The target, a PARP-type domain-containing protein from Myxococcota: MAHIIEEAKSGRAGCRTCRKPIAKGELRFGEEAENQFAEGGETSYRWHHMACAATSKSAELRATINAHTGPSIPAELMADLERLMAEADAKKPPPFPHADKAPSGRAKCQGCGETIAKGELRVVIERDIERGMTVTKGAGYLHPKCAAAYVEEHGGTHAALTEGLHANTRGLTDQELDLLFSEV

The starting design, a 64-residue minibinder: GMTLFEETDAFYKQNPDLSPEKRALMRAFMRNYAAGEPVAEYERQLFAIPAYREFRERVRREAQ

The two are predicted to dock like this:
């Protein structure tokens, strides 16, 4: 099942982002409801105005637009959506792996166990977090000098780490990038 | 064999004293390459750097 874009069938649905009604005939984004565990109930959609989805569900909306074969999205609306999605994406953490500067001195390096000081460069990776019998995804933090060894111990490669850091890292100066890649 | 990305990364790491402009060019190339974005203009500029061109030619000869 997948997310959808369609014209609103009635004026009764409320936008899950802004809580205001979505007008009949207006294009709306339908977010497929989260998994229905033991009950195999009918799939339902959480509805959003297109602009609201661009801010609150930017990645999902982008993927749905790219796959969309239904009603044409007017060019003016599409331009607004692009701007809003770009603004929303700029606020999100970049994809893993990336590097940034530690915003606090609270994170510990997954490799060496020591605290990463506020303002120091860190590598941010996706890691599995074990919680009892379940595993969830979360962020892991590493000193640049610890990152390659850690990744190689956990099924990755130094080359893939380096490629990802180049592709995904934002907001660092040239001097900081040089330091990062000298240590990784 | 080494990809163009890997060659450029190796050269970048071996030549920390190149000018900031050349190092930024190499990072821009590597970023676009890793992201699947166009690289032709960056590659052209990289090949204008004699030391880079010589490095790549050497590495590719040794890999044959």
């Amino acid at each position: 099942m997948a997310h959808i874009i369609e014209e609103a069938k009635s004026g009764r649905a409320g936008c899950r982002t802004c809580r205001k009604p979505i007008a009949k005939g207006e294009l709306r984004f339908g977010e497929e409801a989260e998994n229905q565990f033991a009950e195999g109930g009918e799939t339902s959609y959480r509805w959003h105005h297109m602009a609201c989805a661009a801010t609150s569900k930017s990645a999902e909306l982008r993927a749905t637009i790219n796959a969309h074969t239904g009603p044409s999205i007017p060019a003016e609306l599409m331009a607004d959506l692009e701007r809003l999605m770009a603004e929303a994406d700029a606020k999100k953490p970049p994809p893993f792996p990336h590097a940034d500067k530690a915003p606090s001195g609270r994170a510990k390096c997954q490799g060496c166990g020591e605290t990463i000081a506020k303002g120091e460069l860190r590598v941010v990776i996706e890691r599995d977090i074990e919680r009892g019998m379940t595993v969830t995804k979360g962020a892991g933090y590493l000193h640049p000098k610890c990152a390659a060894a850690y990744v190689e111990e956990h099924g990755g490669t130094h080359a893939a780490l380096t490629e990802g850091l180049h592709a995904n890292t934002r907001g660092l100066t040239d001097q900081e990038l040089d330091l990062l890649f000298s240590e990784v | 064999g080494m990809t163009l990305f890997e060659e450029t990364d190796a050269f970048y790491k071996q030549n920390p004293d190149l000018s900031p402009e050349k190092r930024a060019l190499m990072r821009a190339f590597m970023r676009n390459y890793a992201a699947g974005e166009p690289v032709a203009e960056y590659e052209r500029q990289l090949f204008a750097i004699p030391a880079y061109r010589e490095f790549r030619e050497r590495v590719r000869r040794e890999a044959q």

The site is a mostly helical surface of the target, running from His158 to Val184; every residue number below that range refers to the binder. The binder's first helix sets Phe5 against Thr162, Glu163 and His166, while its second brings Met30, Arg31 and Ala34 to the same area. Nearby, Tyr12, Arg23 and Arg27 face an acidic patch formed by the target's Asp174 and Asp178. All structures and binding effects here are computed, and only experiments could confirm them.

## Candidate 1: F5R+R27V

Binder Phe5 rests against Thr162, Glu163 and His166, while Arg27 touches Leu177 and forms salt bridges with Asp174 and Asp178. What happens when they become arginine and valine?

The candidate ranks far lower than the start, and no reliable complex emerges. Losing either the ring's packing or the charge pairing could be responsible.

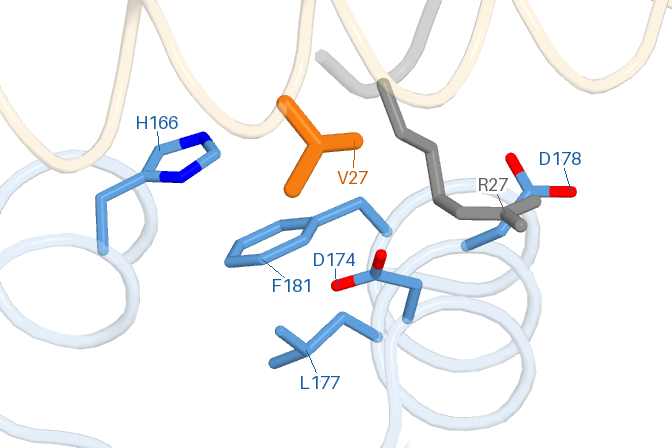
R27V, with the old side chain in gray, the new one in orange, and target residues including Asp174, Leu177 and Asp178 in blue. In every panel, a dashed line is a polar contact in that particular model; the discussion ignores those that don't recur across predictions.

## Candidate 2: N32A+V39T

Neither Asn32, in the binder's second helix, nor Val39, in a loop, keeps contact with the target. Does changing them matter?

It does: this candidate ranks higher and becomes the best design so far. Ala32 and Thr39 make no lasting target contact either, so the interface does not explain the gain.

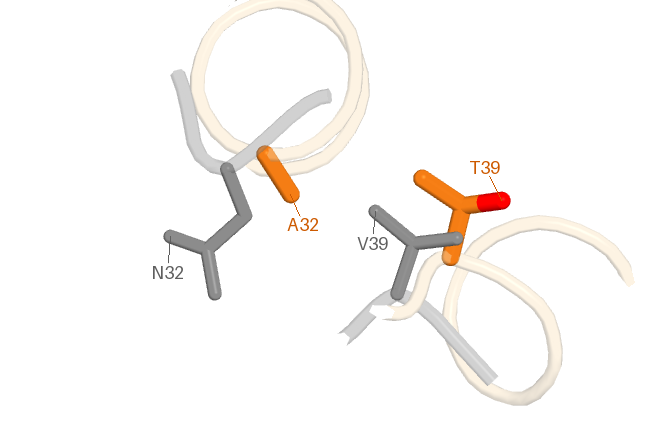
N32A+V39T, with no target residue near enough to be drawn.

## Candidate 3: F5N+Y12I

In the best design so far, Phe5 lies against the target helix bearing His166, and Tyr12 hydrogen-bonds to Asp178 while touching Phe181. Can asparagine and isoleucine stand in for these rings?

The result is a far poorer predicted binder that cannot be placed with confidence. Both replacements offer less packing surface, and isoleucine lacks tyrosine's hydroxyl, so either may contribute.

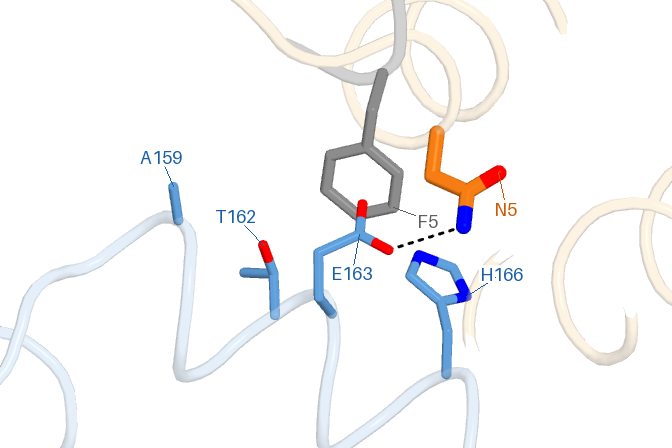
F5N beside target Thr162, Glu163 and His166.

## Candidate 4: K13F+R27A

Binder Lys13, in the first helix, hydrogen-bonds to His158 and the backbone of Val184, and Arg27 pairs with the acidic patch. How does the design fare with both made nonpolar?

It ranks far lower, and its position on the target is uncertain. Neither new side chain can donate a hydrogen bond or pair with an acid, a plausible cause that cannot be pinned on one mutation.

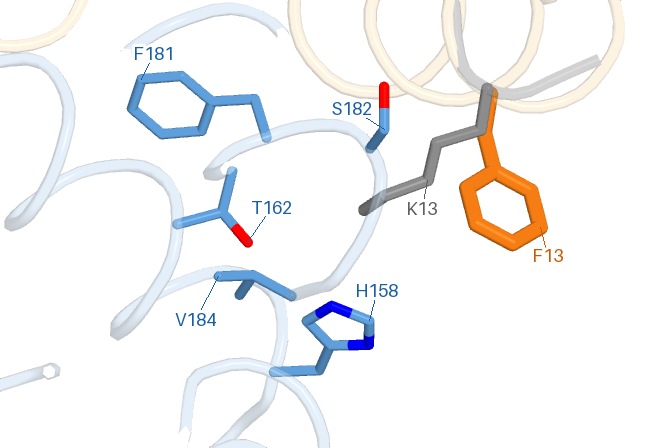
K13F laid onto the earlier design's pose, near target His158, Phe181 and Val184.

## Candidate 5: F5Y+Y12R

Here Phe5 gains a hydroxyl beside the target's Glu163 and His166, and arginine replaces Tyr12, the partner of Asp178 and Phe181. What does the added polarity do?

This candidate is expected to be a much weaker binder, with no dependable contacts to inspect. Arginine could in principle pair with Asp178, but may fit less well than tyrosine's rigid ring. The effect of F5Y cannot be separated out.

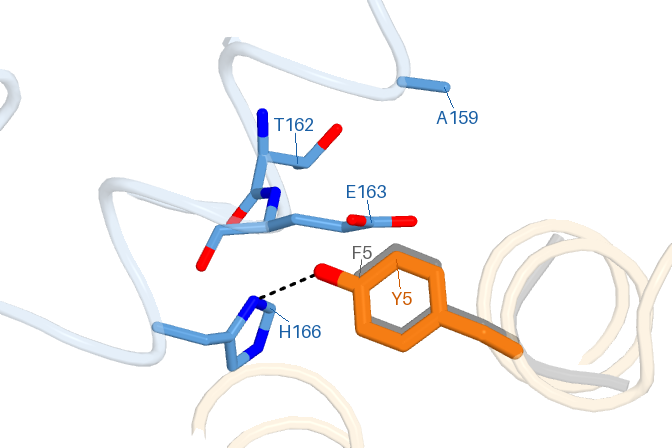
F5Y near target Thr162, Glu163 and His166.

## Candidate 6: K13E

Binder Lys13 reaches His158 and the backbone of Val184. What follows from reversing its charge?

The design ranks far lower. Glu13 has no stable partner, and the losses spread: Phe5 leaves Thr162, Tyr12 leaves Phe181, and Arg23 loses a hydrogen bond to Ser182, although Arg27 now touches Phe181. The target's backbone oxygens here probably favor a positive hydrogen-bond donor, which glutamate cannot be.

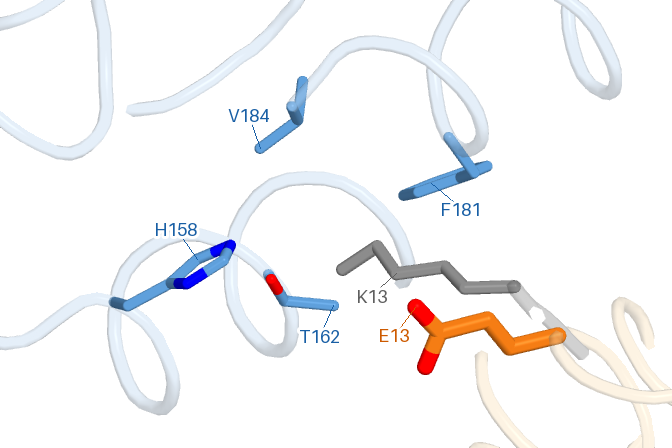
K13E with target His158, Thr162, Phe181 and Val184.

## Candidate 7: F5V+D9L

Phe5 covers Thr162, Glu163 and His166, whereas Asp9, a turn along the binder's helix, only grazes Thr162. What comes of shrinking the first and making the second hydrophobic?

The outcome is a poorer predicted binder. Leu9 settles against Thr162 and Phe181, but Val5 hardly reaches Glu163. Lys13 also loses its bond to His158, and Arg27 its contact with His166. The new packing seems not to make up for the missing ring.

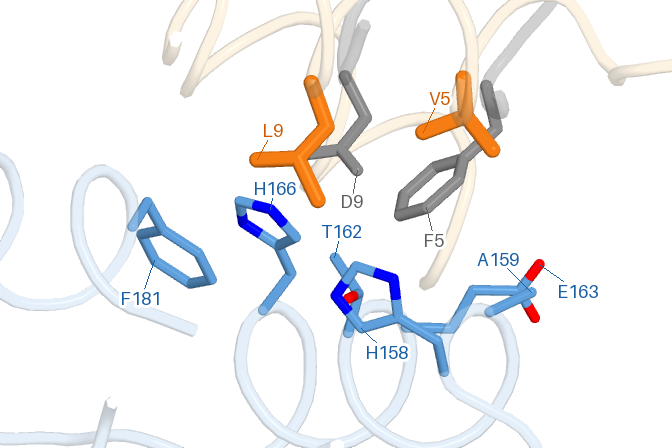
F5V+D9L facing target Thr162, Glu163, His166 and Phe181.

## Candidate 8: E7L+K13R

Glu7, in the binder's first helix, has no regular target partner, while Lys13 bonds to His158 and the Val184 backbone. How do leucine and arginine compare?

This candidate is expected to be a stronger binder, and both mutations are carried forward. Arg13 hydrogen-bonds to the backbones of Phe181 and Val184, Leu7 stays off the interface, and Arg23 loses its bond to Ser182. Arginine's broad tip may span backbone oxygens better than lysine's, though this pair alone cannot assign the credit.

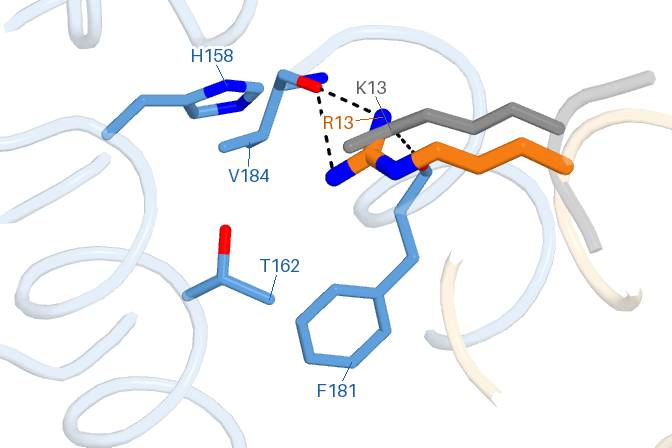
K13R near target His158, Phe181 and Val184.

## Candidate 9: D9Y+M30N

Binder Asp9 makes only glancing contact with Thr162, and Met30 leans on His166. What if the first becomes a large ring and the second a short amide?

The candidate ranks lower. Tyr9 packs against His158, Thr162, His166 and Phe181 and bonds to the backbones of Phe181 and Val184, while Asn30 still touches His166. Arg13 trades its Phe181 backbone bond for one to Ser182. Tyrosine may be displacing Arg13, or asparagine may cover His166 less well than methionine.

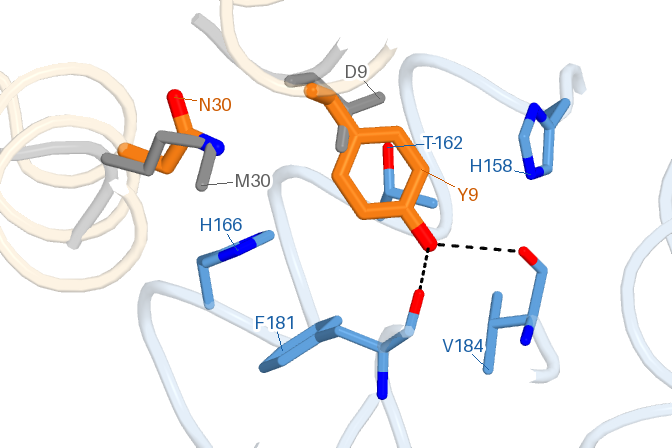
D9Y+M30N among target His158, Thr162, His166, Phe181 and Val184.

## Candidate 10: R13K

Arg13 holds the target backbone at Phe181 and Val184. With Leu7 retained, does returning to lysine make a difference?

Yes, it gives a poorer predicted binder. Lys13 keeps the bond to Val184 but not the one to Phe181. Since the charge is unchanged, arginine's advantage likely comes from its reach and hydrogen-bonding geometry.

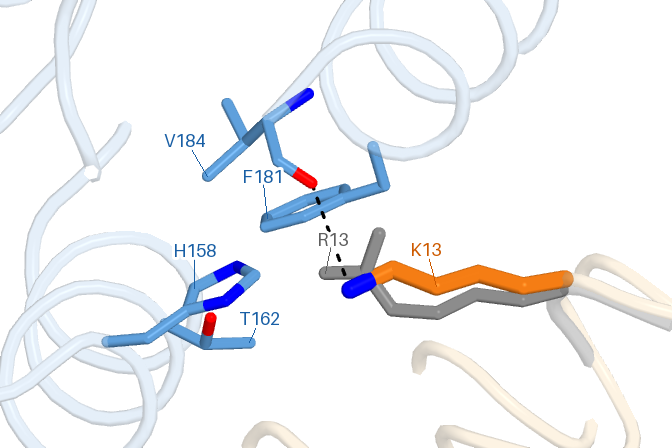
R13K beside target Phe181 and Val184.

## Candidate 11: D9F+R13K

Lysine again replaces Arg13 at the Phe181 and Val184 backbones, and phenylalanine replaces Asp9, which just brushes Thr162. Where does this combination land?

It ranks lower than the best design so far. Phe9 meets His158, Thr162 and Phe181, Lys13 bonds to the backbones of Ser182 and Val184, and binder Glu6, Arg23 and Arg27 gain contacts too. Apparently the extra packing does not compensate for giving up arginine.

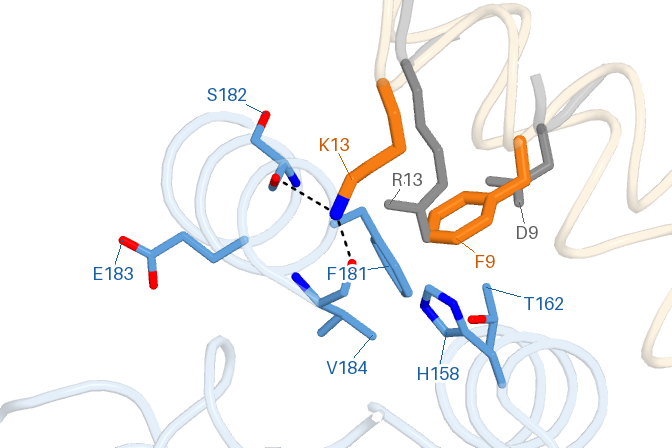
D9F+R13K with target His158, Thr162, Phe181, Ser182 and Val184.

## Candidate 12: F5Y+D9H

Binder Phe5 sits on Thr162, Glu163 and His166, with Asp9 at the edge of Thr162. How do polar rings at both positions fare?

They yield a far poorer predicted binder with no well-defined placement. Rings a helical turn apart might crowd each other, but there are no trustworthy contacts to check that idea against.

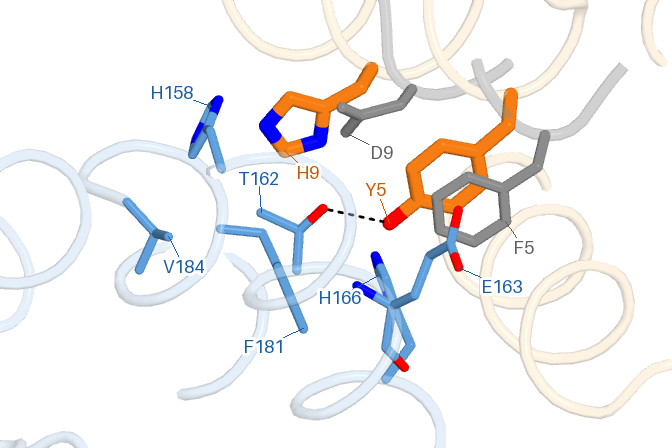
F5Y+D9H near target His158, Thr162, Glu163 and His166.

## Candidate 13: Y12F+R23K

The target's Asp178 accepts a hydrogen bond from Tyr12 and forms a salt bridge with Arg23. What happens with substitutes that preserve the ring and the charge?

The design ranks far lower, and the complex is no longer modelled with confidence. Phenylalanine lacks the hydroxyl and lysine lacks arginine's forked tip, so together they may loosen the hold on Asp178.

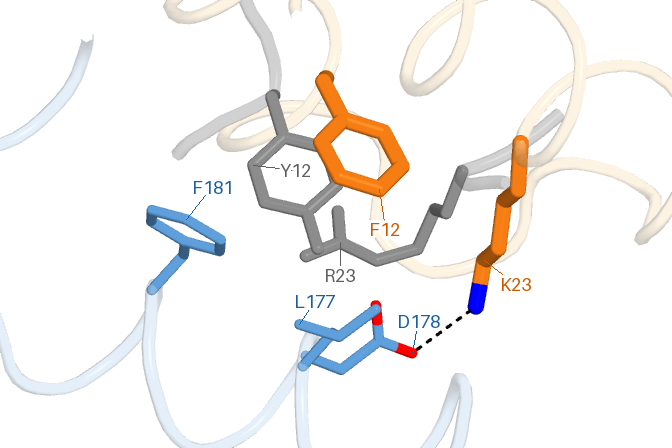
Y12F+R23K facing target Leu177, Asp178 and Phe181.

## Candidate 14: A35R

Ala35, in the binder's second helix, scarcely reaches the target's Ala167. What does a long, charged side chain do here?

The candidate ranks higher and becomes the best design so far. Arg35 lies against Ala167 and hydrogen-bonds to its backbone. As the only mutation, it earns the credit, probably because it reaches a backbone oxygen that alanine cannot use.

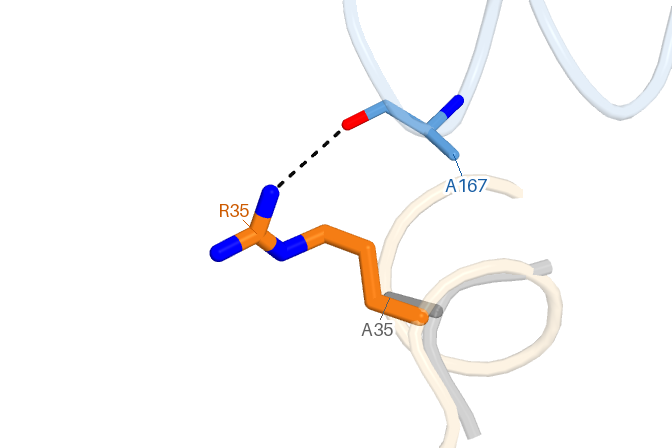
A35R next to target Ala167.

## Candidate 15: F5Y+A34Q

Binder Phe5 now contacts Glu163 and His166, and Ala34 nestles against Glu163 and Ala167. What is the effect of making both larger and more polar?

The ranking is about the same, and neither mutation is kept. Tyr5 preserves the ring's contacts, while Gln34 touches only Glu163. Arg27 gains contacts with Asp178, Phe181 and the Asp174 backbone, but Arg13 loses hydrogen bonds to Thr162 and Val184. These shifts may cancel, and they suggest that F5Y alone need not explain the results of candidates 5 and 12.

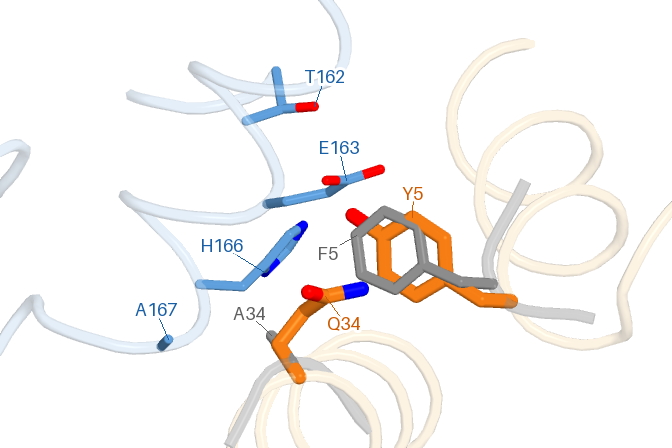
F5Y+A34Q beside target Glu163, His166 and Ala167.

## Candidate 16: R13Y+M30T

Binder Arg13 bonds to Thr162 and the backbones of Phe181 and Val184, and Met30 rests on His166. How do tyrosine and threonine serve in their places?

This design is expected to be a much weaker binder. Tyr13 packs against His158, Thr162, Phe181 and Val184 and keeps the Phe181 backbone bond, while Thr30 adds a hydrogen bond to His166. However, Tyr12 and Arg23 both lose their bonds to Asp178. The binder may shift to accommodate the new side chains at the expense of the acidic patch.

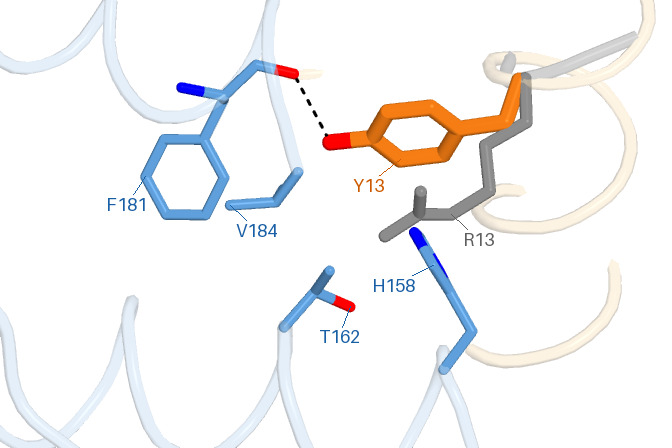
R13Y, with the old binder laid onto the new pose, near target His158, Thr162, Phe181 and Val184.

## Candidate 17: R31G+A34Y

Binder Arg31 lies along His166 and bonds to the backbones of His166 and Thr169, while Ala34 sits against Glu163 and Ala167. What if one side chain is removed and the other enlarged?

The candidate ranks far lower, without a convincing bound arrangement. Glycine gives up arginine's bonds and may destabilize the helix, and tyrosine may be too bulky at position 34. Either could account for the drop.

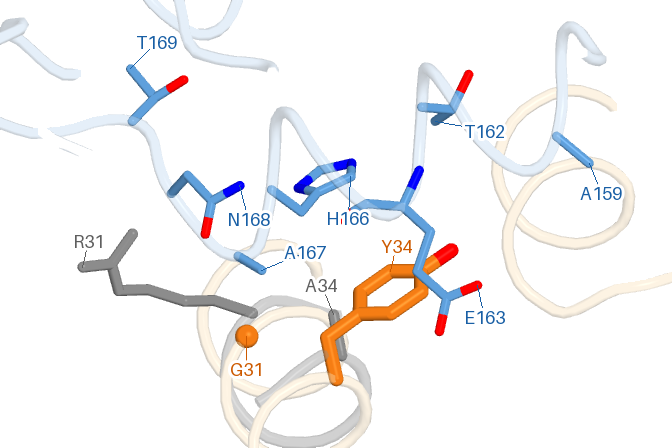
R31G+A34Y laid onto the earlier design's pose, near target Glu163, His166, Ala167 and Thr169.

## What the target wants

The best design overall is candidate 14, which carries E7L+K13R+N32A+A35R+V39T, ranks far higher than the start and has a confidently predicted interface: GMTLFELTDAFYRQNPDLSPEKRALMRAFMRAYARGEPTAEYERQLFAIPAYREFRERVRREAQ

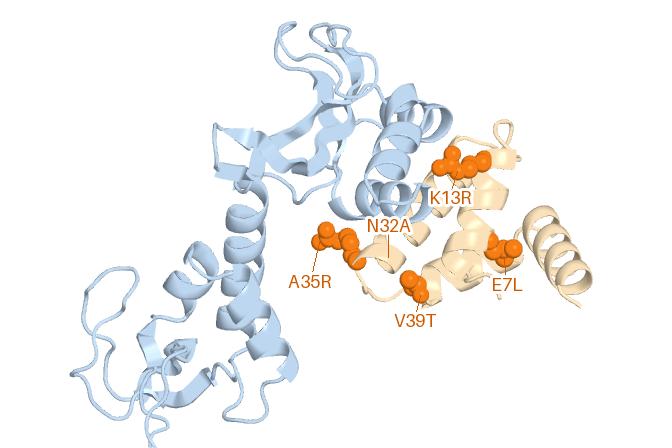
The whole final complex, with the target in pale blue, the binder in pale orange and side chains that differ from the start as orange spheres.

The predictions favor a binder that meets the target's acidic patch with Tyr12, Arg23 and Arg27. Every candidate that alters one of them ranks far lower, although none is changed alone. Arginine is also favored where the target's backbone is within reach: at position 13 for Phe181 and Val184, at 31 for His166 and Thr169, and at 35 for Ala167. Single mutations support this at 13 and 35.

Against the target helix bearing Glu163 and His166, the favored pattern is an aromatic ring at position 5, methionine at 30 and alanine at 34, with Tyr5 and Gln34 tolerated together. The predictions argue against a negative charge at 13, the loss of the ring at 5, and trading established contacts for new packing. Larger residues at position 9 can touch more of the target, yet no combination containing one ranks higher.